# Tuning a nanobody against a bacterial YdhG-like protein

The target, a bacterial YdhG-like domain-containing protein: MSELKTKPNKKSVKEFLNSITDENKKNDCRELAKLMEELSGDKPVMWGDSIVGFGKYHYVYKTGREGDWFRIGFSPRKQNIAVYLMPCIEEKKLEGLGKYKNGKSCLYIKNLSDVNLNILKKVLKRALRLTEHYV

The starting binder, a 118-residue nanobody: QVQLQESGGGLVQAGGSLRLSCAASAALFRGSYFGWYRQAPGKERAAAAAALGGGTGYAADSVKGRFTISRDNAKNTVYLQMNSLKPEDTAVYYCAALPLAPGGGYYWGQGTQVTVSS

Predicted complex (target, then binder):
């Protein structure tokens, strides 16, 4: 067990975002989608049931298993929004970002207004640069 | 199991040169960016030289122009060429790999000692 099961699919991103019942979270996710599309130059794509991903790159596990993953993305959660940053980001790169929790491959934010947008853009651009040779 | 192995350390006189090697498994080498870090006695581990891959690396000002990172894809090996060595370069040097696979973290070698005598 080490192989990713989440795959890109043809489910509508627009319908997924419209299904979000919390209006503030819905608006934040729409803003994130606009930002990530602008930064990546790629259209949003559903990955699994709940991830909106942008771009695609090829990875190799230490075991030699290979796969594809999105370059940046987000997933609305019950209590927050997961913002996916590949690969793991050092804590000092996140100085000044604002309110967040750090995970292995993502950040968790409650509201987009809780974070410094310029720093978020820099971190997302860094994630894109780190995967550009694996597209 | 050992995923990264440094070698090439040793004793060298000030002004001399050394070339460190970091052998990686084929999978880790293909899927990772690499960098070199060092830890001097009584200090925290710090970036020694050259960027981790992806063009966003950091290098200590004290090593600019003296240390160069390179790769040999046929041997799955990353190198650190260290020139004009100074006593303050004395440290254990570590190779680090940052895999691009989701959920991965940094991988570290066990280190190789570099000692620069006056």
């Amino acid at each position: 067990m080490s192989e990713l099961k989440t795959k890109p699919n043809k489910k509508s991103v627009k319908e997924f975002l419209n299904s979000i019942t919390d209006e503030n979270k819905k608006n934040d996710c729409r803003e994130l989608a606009k930002l990530m599309e602008e930064l990546s130059g790629d259209k949003p794509v559903m990955w699994g049931d709940s991830i909106v991903g942008f771009g695609k790159y090829h990875y190799v596990y230490k075991t030699g298993r290979e796969g594809d993953w999105f370059r940046i993305g987000f997933s609305p959660r019950k209590q927050n929004i997961a913002v996916y940053l590949m690969p793991c980001i050092e804590e000092k790169k996140l100085e000044g970002l604002g309110k967040y929790k750090n995970g292995k491959s993502c950040l968790y934010i409650k509201n987009l207004s809780d974070v410094n947008l310029n720093i978020l853009k820099k971190v997302l651009k860094r994630a894109l640069r780190l995967t550009e040779h694996y597209v | 199991q050992v995923q990264l192995q440094e070698s090439g350390g040793g004793l060298v006189q000030a002004g001399g040169s050394l070339r460190l090697s970091c052998a990686a498994s084929a999978a880790l080498f293909r899927g990772s960016y690499f960098g070199w870090y060092r830890q001097a006695p009584g200090k925290e581990r710090a970036a020694a030289a050259a960027a981790l891959g992806g063009g966003t690396g950091y290098a200590a000002d004290s090593v600019k122009g003296r240390f160069t990172i390179s790769r040999d894809n046929a041997k799955n090996t990353v190198y650190l060429q260290m020139n004009s060595l100074k006593p303050e370069d004395t440290a254990v040097y570590y190779c680090a790999a940052l895999p691009l696979a989701p959920g991965g973290g940094y991988y570290w070698g066990q280190g190789t000692q570099v000692t620069v005598s006056s």

The site mixes aromatic and aliphatic surface with charged side chains. The binder's CDR3 loop covers target residues including Y59, Y61, W69, M86 and P87, while CDR1 reaches the target's K62, E66, L130 and Y134. Numbering is sequential along each chain and follows no antibody scheme.

All structures and binding effects here are computed, not measured. Each trial mutates the best design so far, called the reference.

## 1. T56W

Problem: Is T56W predicted to improve on the starting design?

Solution: No, the two are roughly equal. Neither threonine nor tryptophan makes lasting contact with the target from this CDR2 position, so the mutation is dropped.

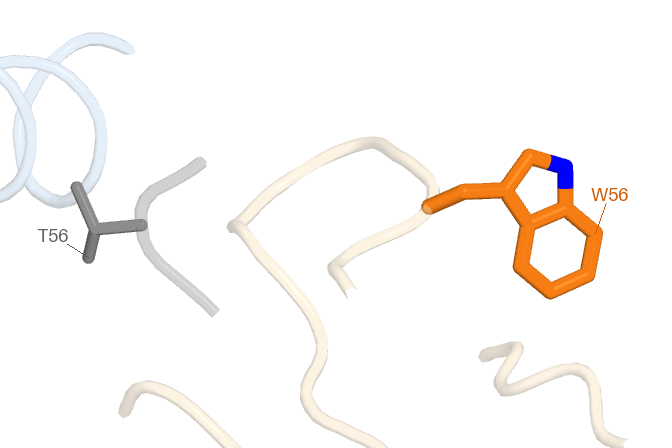
T56W, with the old binder overlaid on the new pose: old side chains are gray, new ones orange and target residues blue, though none is near enough to draw here. Each close-up shows one of several predicted models, with close polar atoms joined by dashes; the text counts only contacts that most of the models share.

## 2. L100V/G104D

Problem: With L100V/G104D, is predicted binding tightened or loosened?

Solution: Tightened, and this becomes the reference. In CDR3, V100 keeps the backbone hydrogen bond to target Y57 and the contact with Y134, but trades P87 for packing against Y57 and Y59. D104 only grazes the target. Binder S32 and P102 gain backbone hydrogen bonds to target Y134 and Y61, respectively. The shorter valine may fit better among the tyrosines, though neither mutation is tested alone.

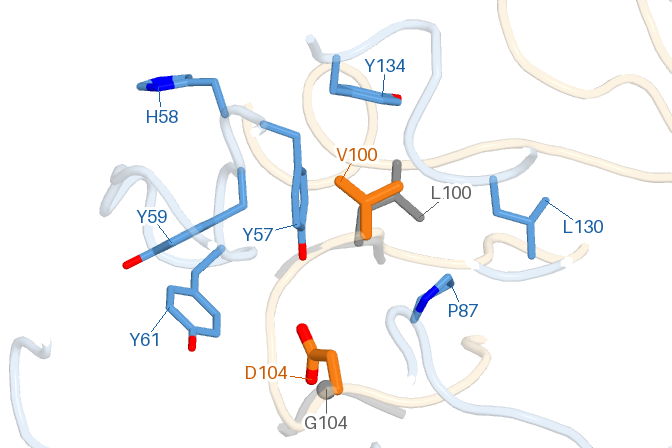
L100V/G104D near target Y57, Y59, Y61, P87 and Y134.

## 3. Y33F/G54A

Problem: True or false: Y33F/G54A changes predicted binding very little.

Solution: False; it deteriorates sharply, leaving no reliable pose. In the reference, CDR1's Y33 hydrogen-bonds to the backbone of target L130 and rests against L130, H133 and Y134, while CDR2's G54 skims target H133. Losing the hydroxyl, restricting the flexible glycine position, or both could be responsible.

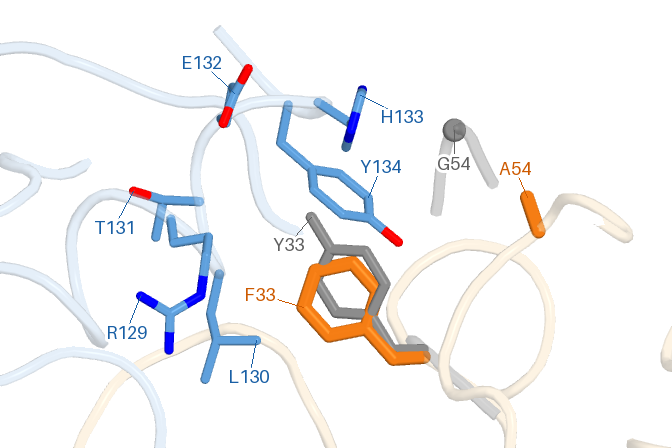
Y33F/G54A overlaid on the reference pose, beside target L130, H133 and Y134.

## 4. G54S/G103S

Problem: How does G54S/G103S compare with the reference in predicted affinity?

Solution: It falls far short, and its placement is uncertain. CDR3's G103 normally makes a backbone hydrogen bond to target S105. Serine could crowd either position or disfavor a backbone shape that glycine allows.

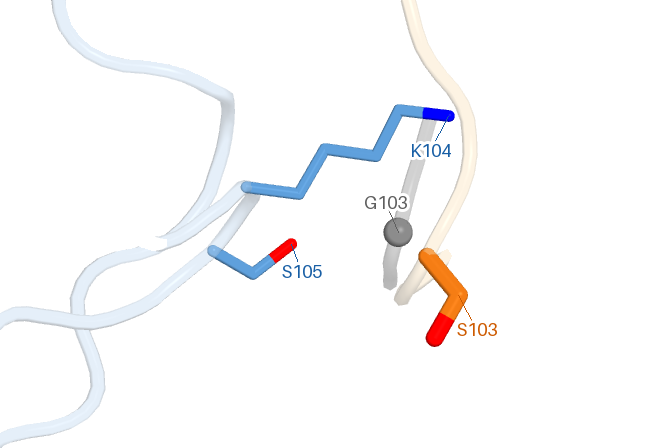
G103S beside target K104 and S105.

## 5. A101S/D104T

Problem: How does A101S/D104T look for binding?

Solution: Unremarkable, with predicted binding about the same, so the reference stays. Like alanine, S101 lies against target Y59 and Y61, suggesting that a small polar group fits here. T104 remains peripheral. Binder Y37 gains a hydrogen bond to target E90 without an evident net benefit.

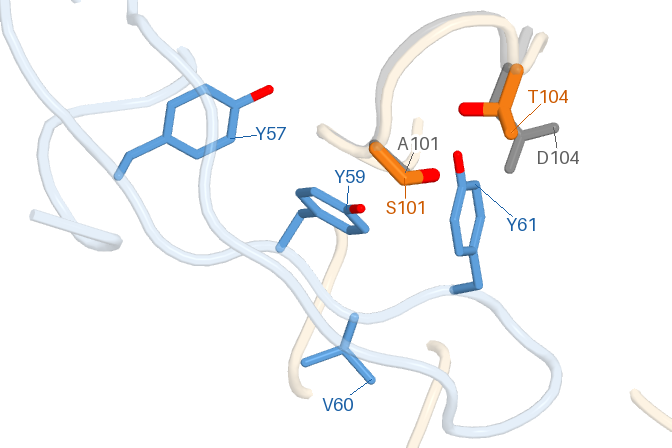
A101S/D104T near target Y57, Y59, V60 and Y61.

## 6. A27M

Problem: True or false: A27M is predicted to bind less tightly than the reference.

Solution: True, far less tightly. CDR1's A27 sits against target K62, where the longer methionine may lack room. The variant has no dependable pose to confirm this.

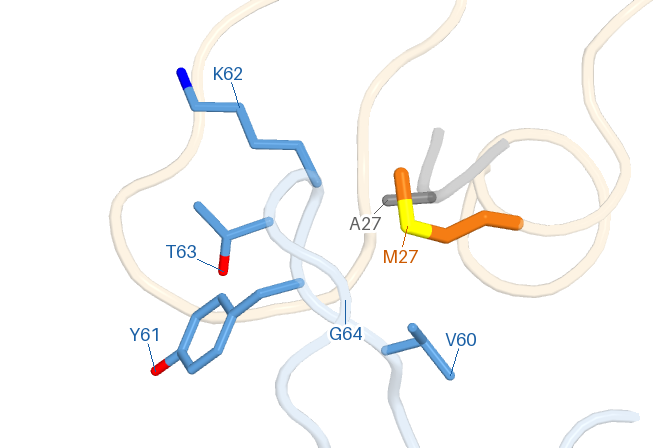
A27M beside target V60 through G64.

## 7. F34M/V100L

Problem: Is F34M/V100L a predicted improvement on the reference?

Solution: No, a step backward. L100 returns to target P87 and stops packing against Y57 and Y59. Binder Y33 loses its hydrogen bond to target L130 and its contact with Y134, and binder P102 leaves target M86. This agrees with trial 2 in favoring valine. However, F34M could affect CDR1 indirectly, even though neither residue there steadily touches the target.

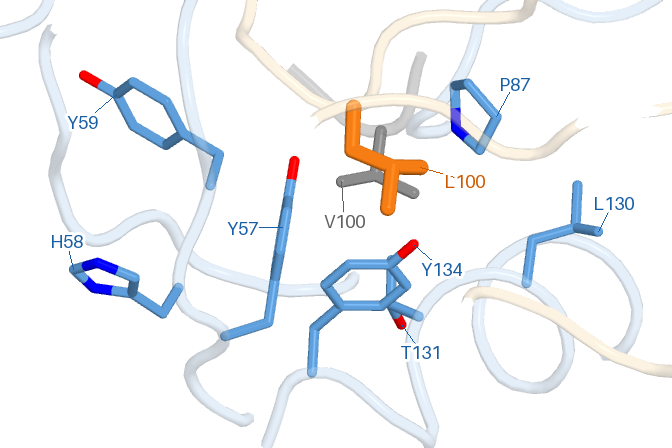
V100L among target Y57, Y59, P87 and Y134.

## 8. L28Q/P102F

Problem: Does L28Q/P102F tighten or loosen modelled binding?

Solution: It loosens it greatly, with no convincing pose. CDR1's L28 only brushes target K62, but CDR3's P102 nestles against target Y59, W69 and M86 and makes a backbone hydrogen bond to Y61. Replacing that compact, rigid ring is the likelier cause, although L28Q may contribute.

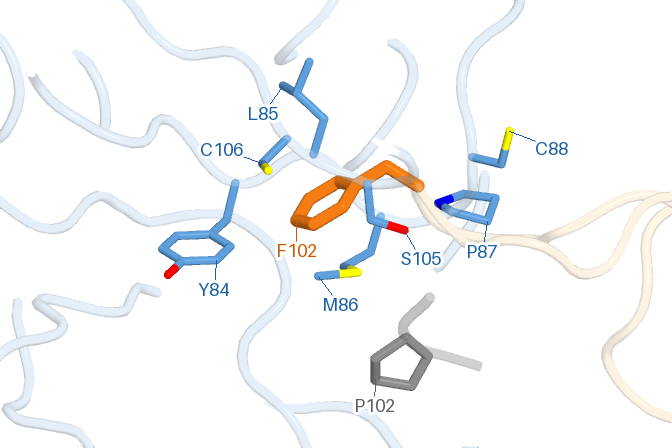
P102F overlaid on the reference pose, near target M86, P87, C88 and S105.

## 9. L98W/A101W

Problem: True or false: L98W/A101W makes little difference to computed binding.

Solution: False; it deteriorates. Both CDR3 positions keep their target partners, with W98 adding E90 and W101 adding V60 and K62. Binder D104 also gains a salt bridge to target K62, and binder Y106 meets target C88.

CDR1, however, loses contacts: R30 lets go of target V60 and E66, and S32 loses its hydrogen bond to target Y134. The bulky rings may buy local packing by displacing the neighboring loop.

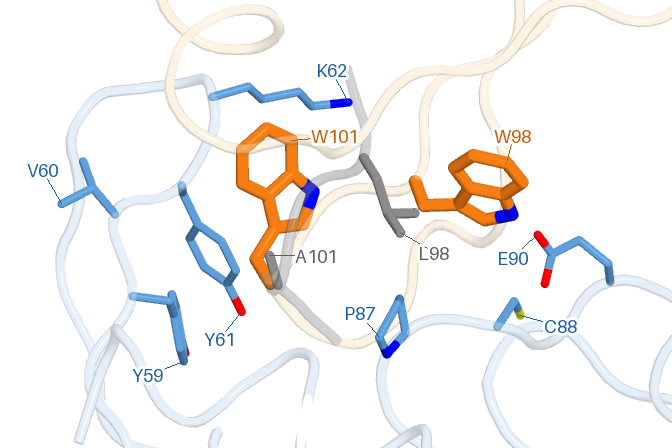
L98W/A101W near target Y59, Y61, K62, P87 and E90.

## 10. P102Y

Problem: How does the expected affinity of P102Y compare with that of the reference?

Solution: It falls far short, and no clear pose emerges. This time position 102 is isolated. Tyrosine may be too large for proline's niche against target Y59, W69 and M86, or CDR3 may need proline to hold its shape.

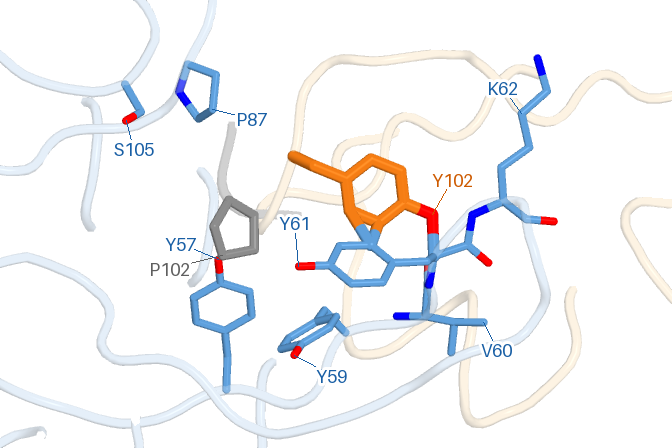
P102Y near target Y59, Y61, P87 and S105.

## 11. L52G

Problem: How does L52G look for binding?

Solution: Poor; predicted binding drops steeply, and the pose is unresolved. CDR2's L52 leans on L130 in a target helix. Glycine removes that hydrophobic side chain and may also make the loop floppier.

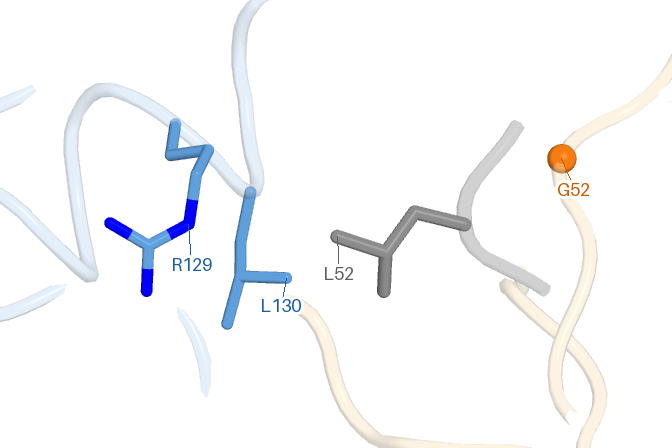
L52G overlaid on the reference pose, beside target R129 and L130.

## 12. A101Y

Problem: True or false: A101Y weakens predicted binding.

Solution: True, and severely. Binder A101 tucks a single methyl group against target Y59 and Y61. Tyrosine probably overfills that space, though the variant cannot be placed reliably.

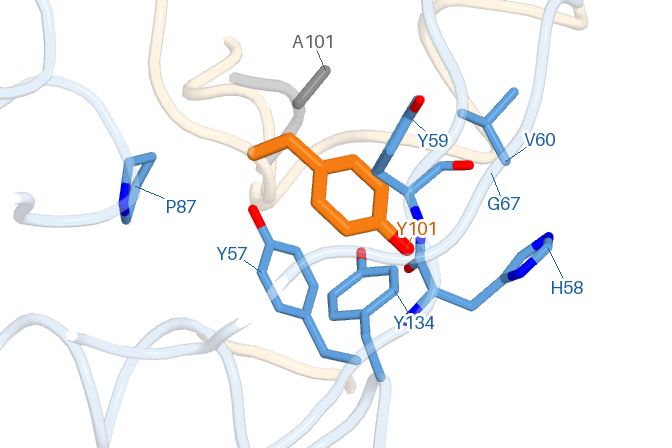
A101Y overlaid on the reference pose, near target Y57, Y59 and V60.

## 13. A101F

Problem: Is A101F expected to improve on the reference?

Solution: No, it is a large step backward, again without a trustworthy pose. Phenylalanine lacks tyrosine's hydroxyl, so ring bulk looks like the shared problem. Tryptophan does find a pose alongside L98W, but that variant also trails the reference.

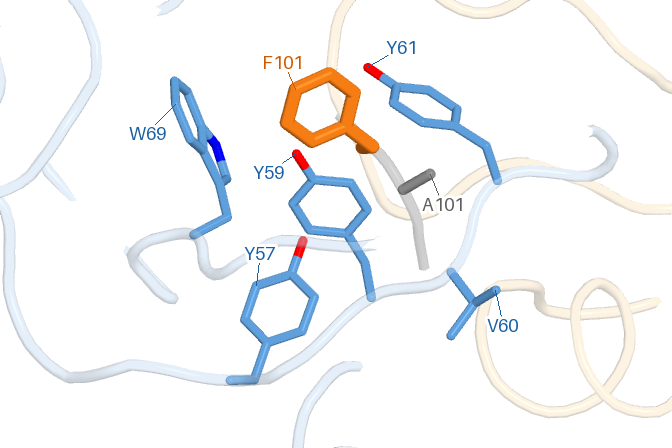
A101F among target Y57, Y59, Y61 and W69.

## 14. R30E

Problem: With R30E, is computed binding tightened or loosened?

Solution: Loosened dramatically, with no settled pose. CDR1's R30 lies along target V60 and forms a salt bridge with E66. Glutamate reverses the charge, presumably turning attraction into repulsion.

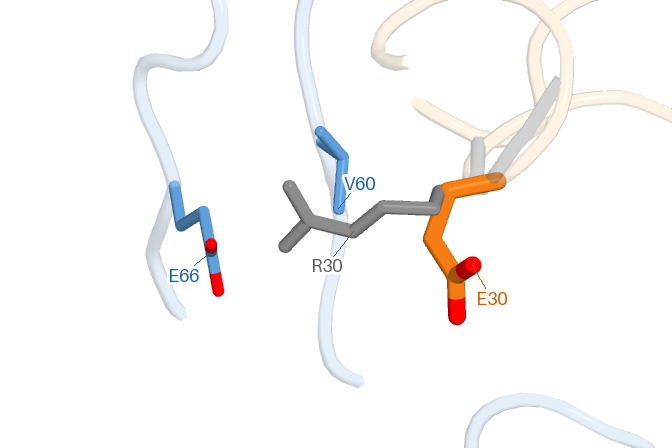
R30E overlaid on the reference pose, beside target V60 and E66.

## 15. Y33N

Problem: True or false: Y33N leaves predicted binding nearly unchanged.

Solution: False; it improves, and Y33N joins the reference. Asparagine still touches target L130 and hydrogen-bonds to its backbone, but gives up packing against H133 and Y134. Binder G103 also loses its bond to target S105. These losses do not explain the gain; perhaps a smaller hydrogen-bond donor simply sits more comfortably against the helix.

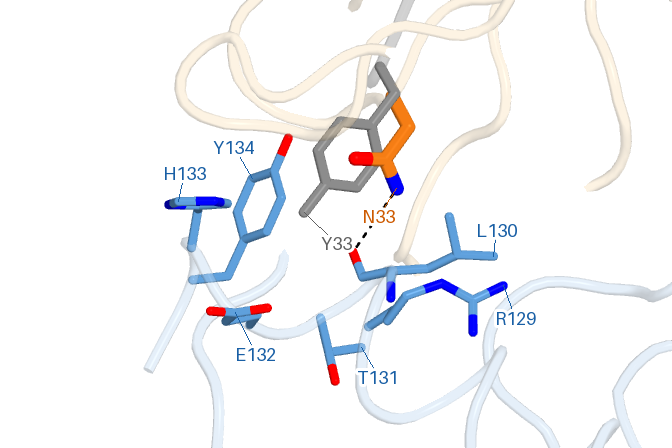
Y33N beside target R129 through Y134.

## 16. P99V/D104G

Problem: How does P99V/D104G compare with the reference in predicted affinity?

Solution: It outperforms the reference by a wide margin and replaces it. In CDR3, P99 hardly reaches target P87, whereas V99 packs against target Y61. Position 104, which rests on that ring in the previous reference, only grazes it as glycine.

Binder N33 gains a hydrogen bond to target Y134 but stops packing against L130, and binder V100 loses its backbone bond to target Y57 and its contact with Y59. Valine may suit the aromatic surface better than aspartate does, and both mutations may free the loop to resettle. Neither can be credited alone.

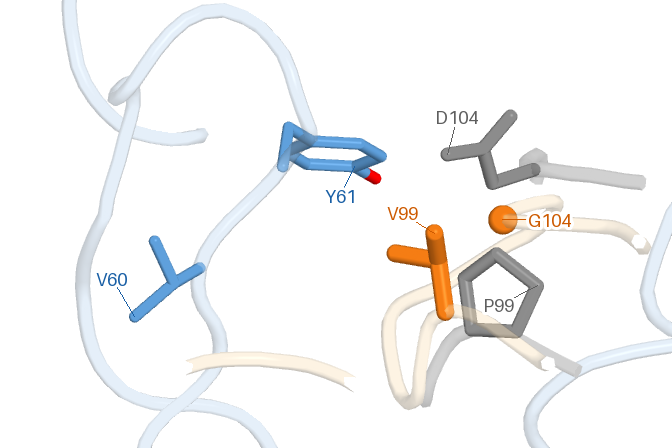
P99V/D104G near target V60 and Y61.

## 17. L28I

Problem: How does L28I look for binding?

Solution: Unremarkable, with predicted binding essentially level. I28 rests against target K62, which leucine only brushes, but the closer contact brings no clear advantage and the reference stays.

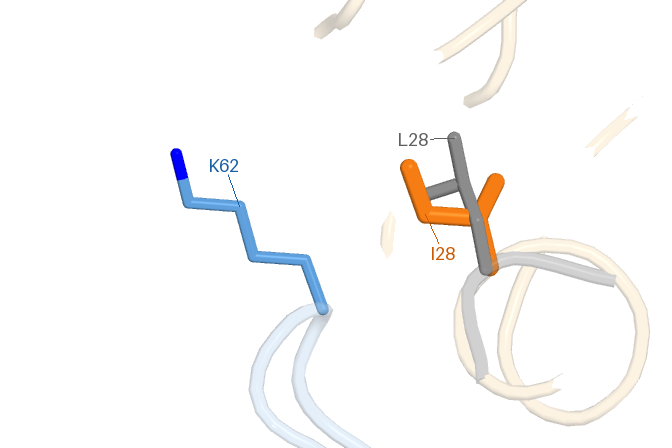
L28I beside target K62.

## What this target wants

The best design carries Y33N/P99V/L100V and is predicted to bind far better than the start, with a confidently modelled interface.

Its sequence: QVQLQESGGGLVQAGGSLRLSCAASAALFRGSNFGWYRQAPGKERAAAAAALGGGTGYAADSVKGRFTISRDNAKNTVYLQMNSLKPEDTAVYYCAALVVAPGGGYYWGQGTQVTVSS

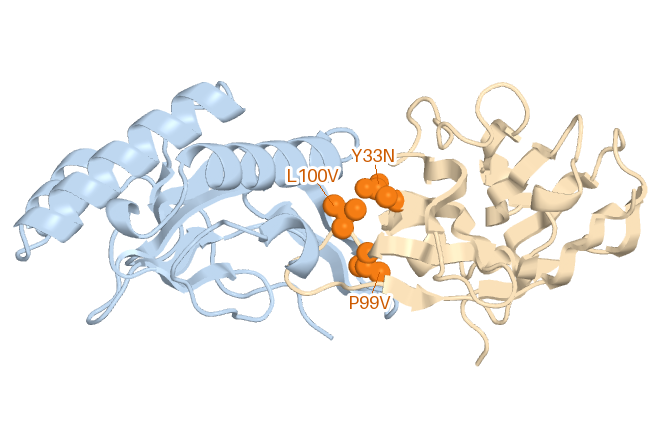
The final complex, with the target pale blue, the binder pale orange and the Y33N/P99V/L100V side chains as orange spheres.

The predictions favor compact, nonpolar CDR3 side chains against the target's tyrosine-rich surface. Binder V99 meets target Y61, V100 meets Y57, T131 and Y134, A101 fits against Y59 and Y61, and P102 nestles among L4, Y59, W69 and M86. Nearby, binder L98 covers target P87 and L130, and binder Y106 hydrogen-bonds to target E90.

Around that core, they favor a small residue at binder position 27 beside target K62, a positive charge at 30 facing E66, a small hydrogen-bonding side chain at 33 for L130 and Y134, and leucine at 52 against the helix. Glycines at 54 and 103 look worth keeping, although that evidence comes only from paired mutations.

The changes to avoid are aromatic rings at 101 or 102, a long side chain at 27, a negative charge at 30 and loss of the side chain at 52. In these models, fit appears to matter more than added contact.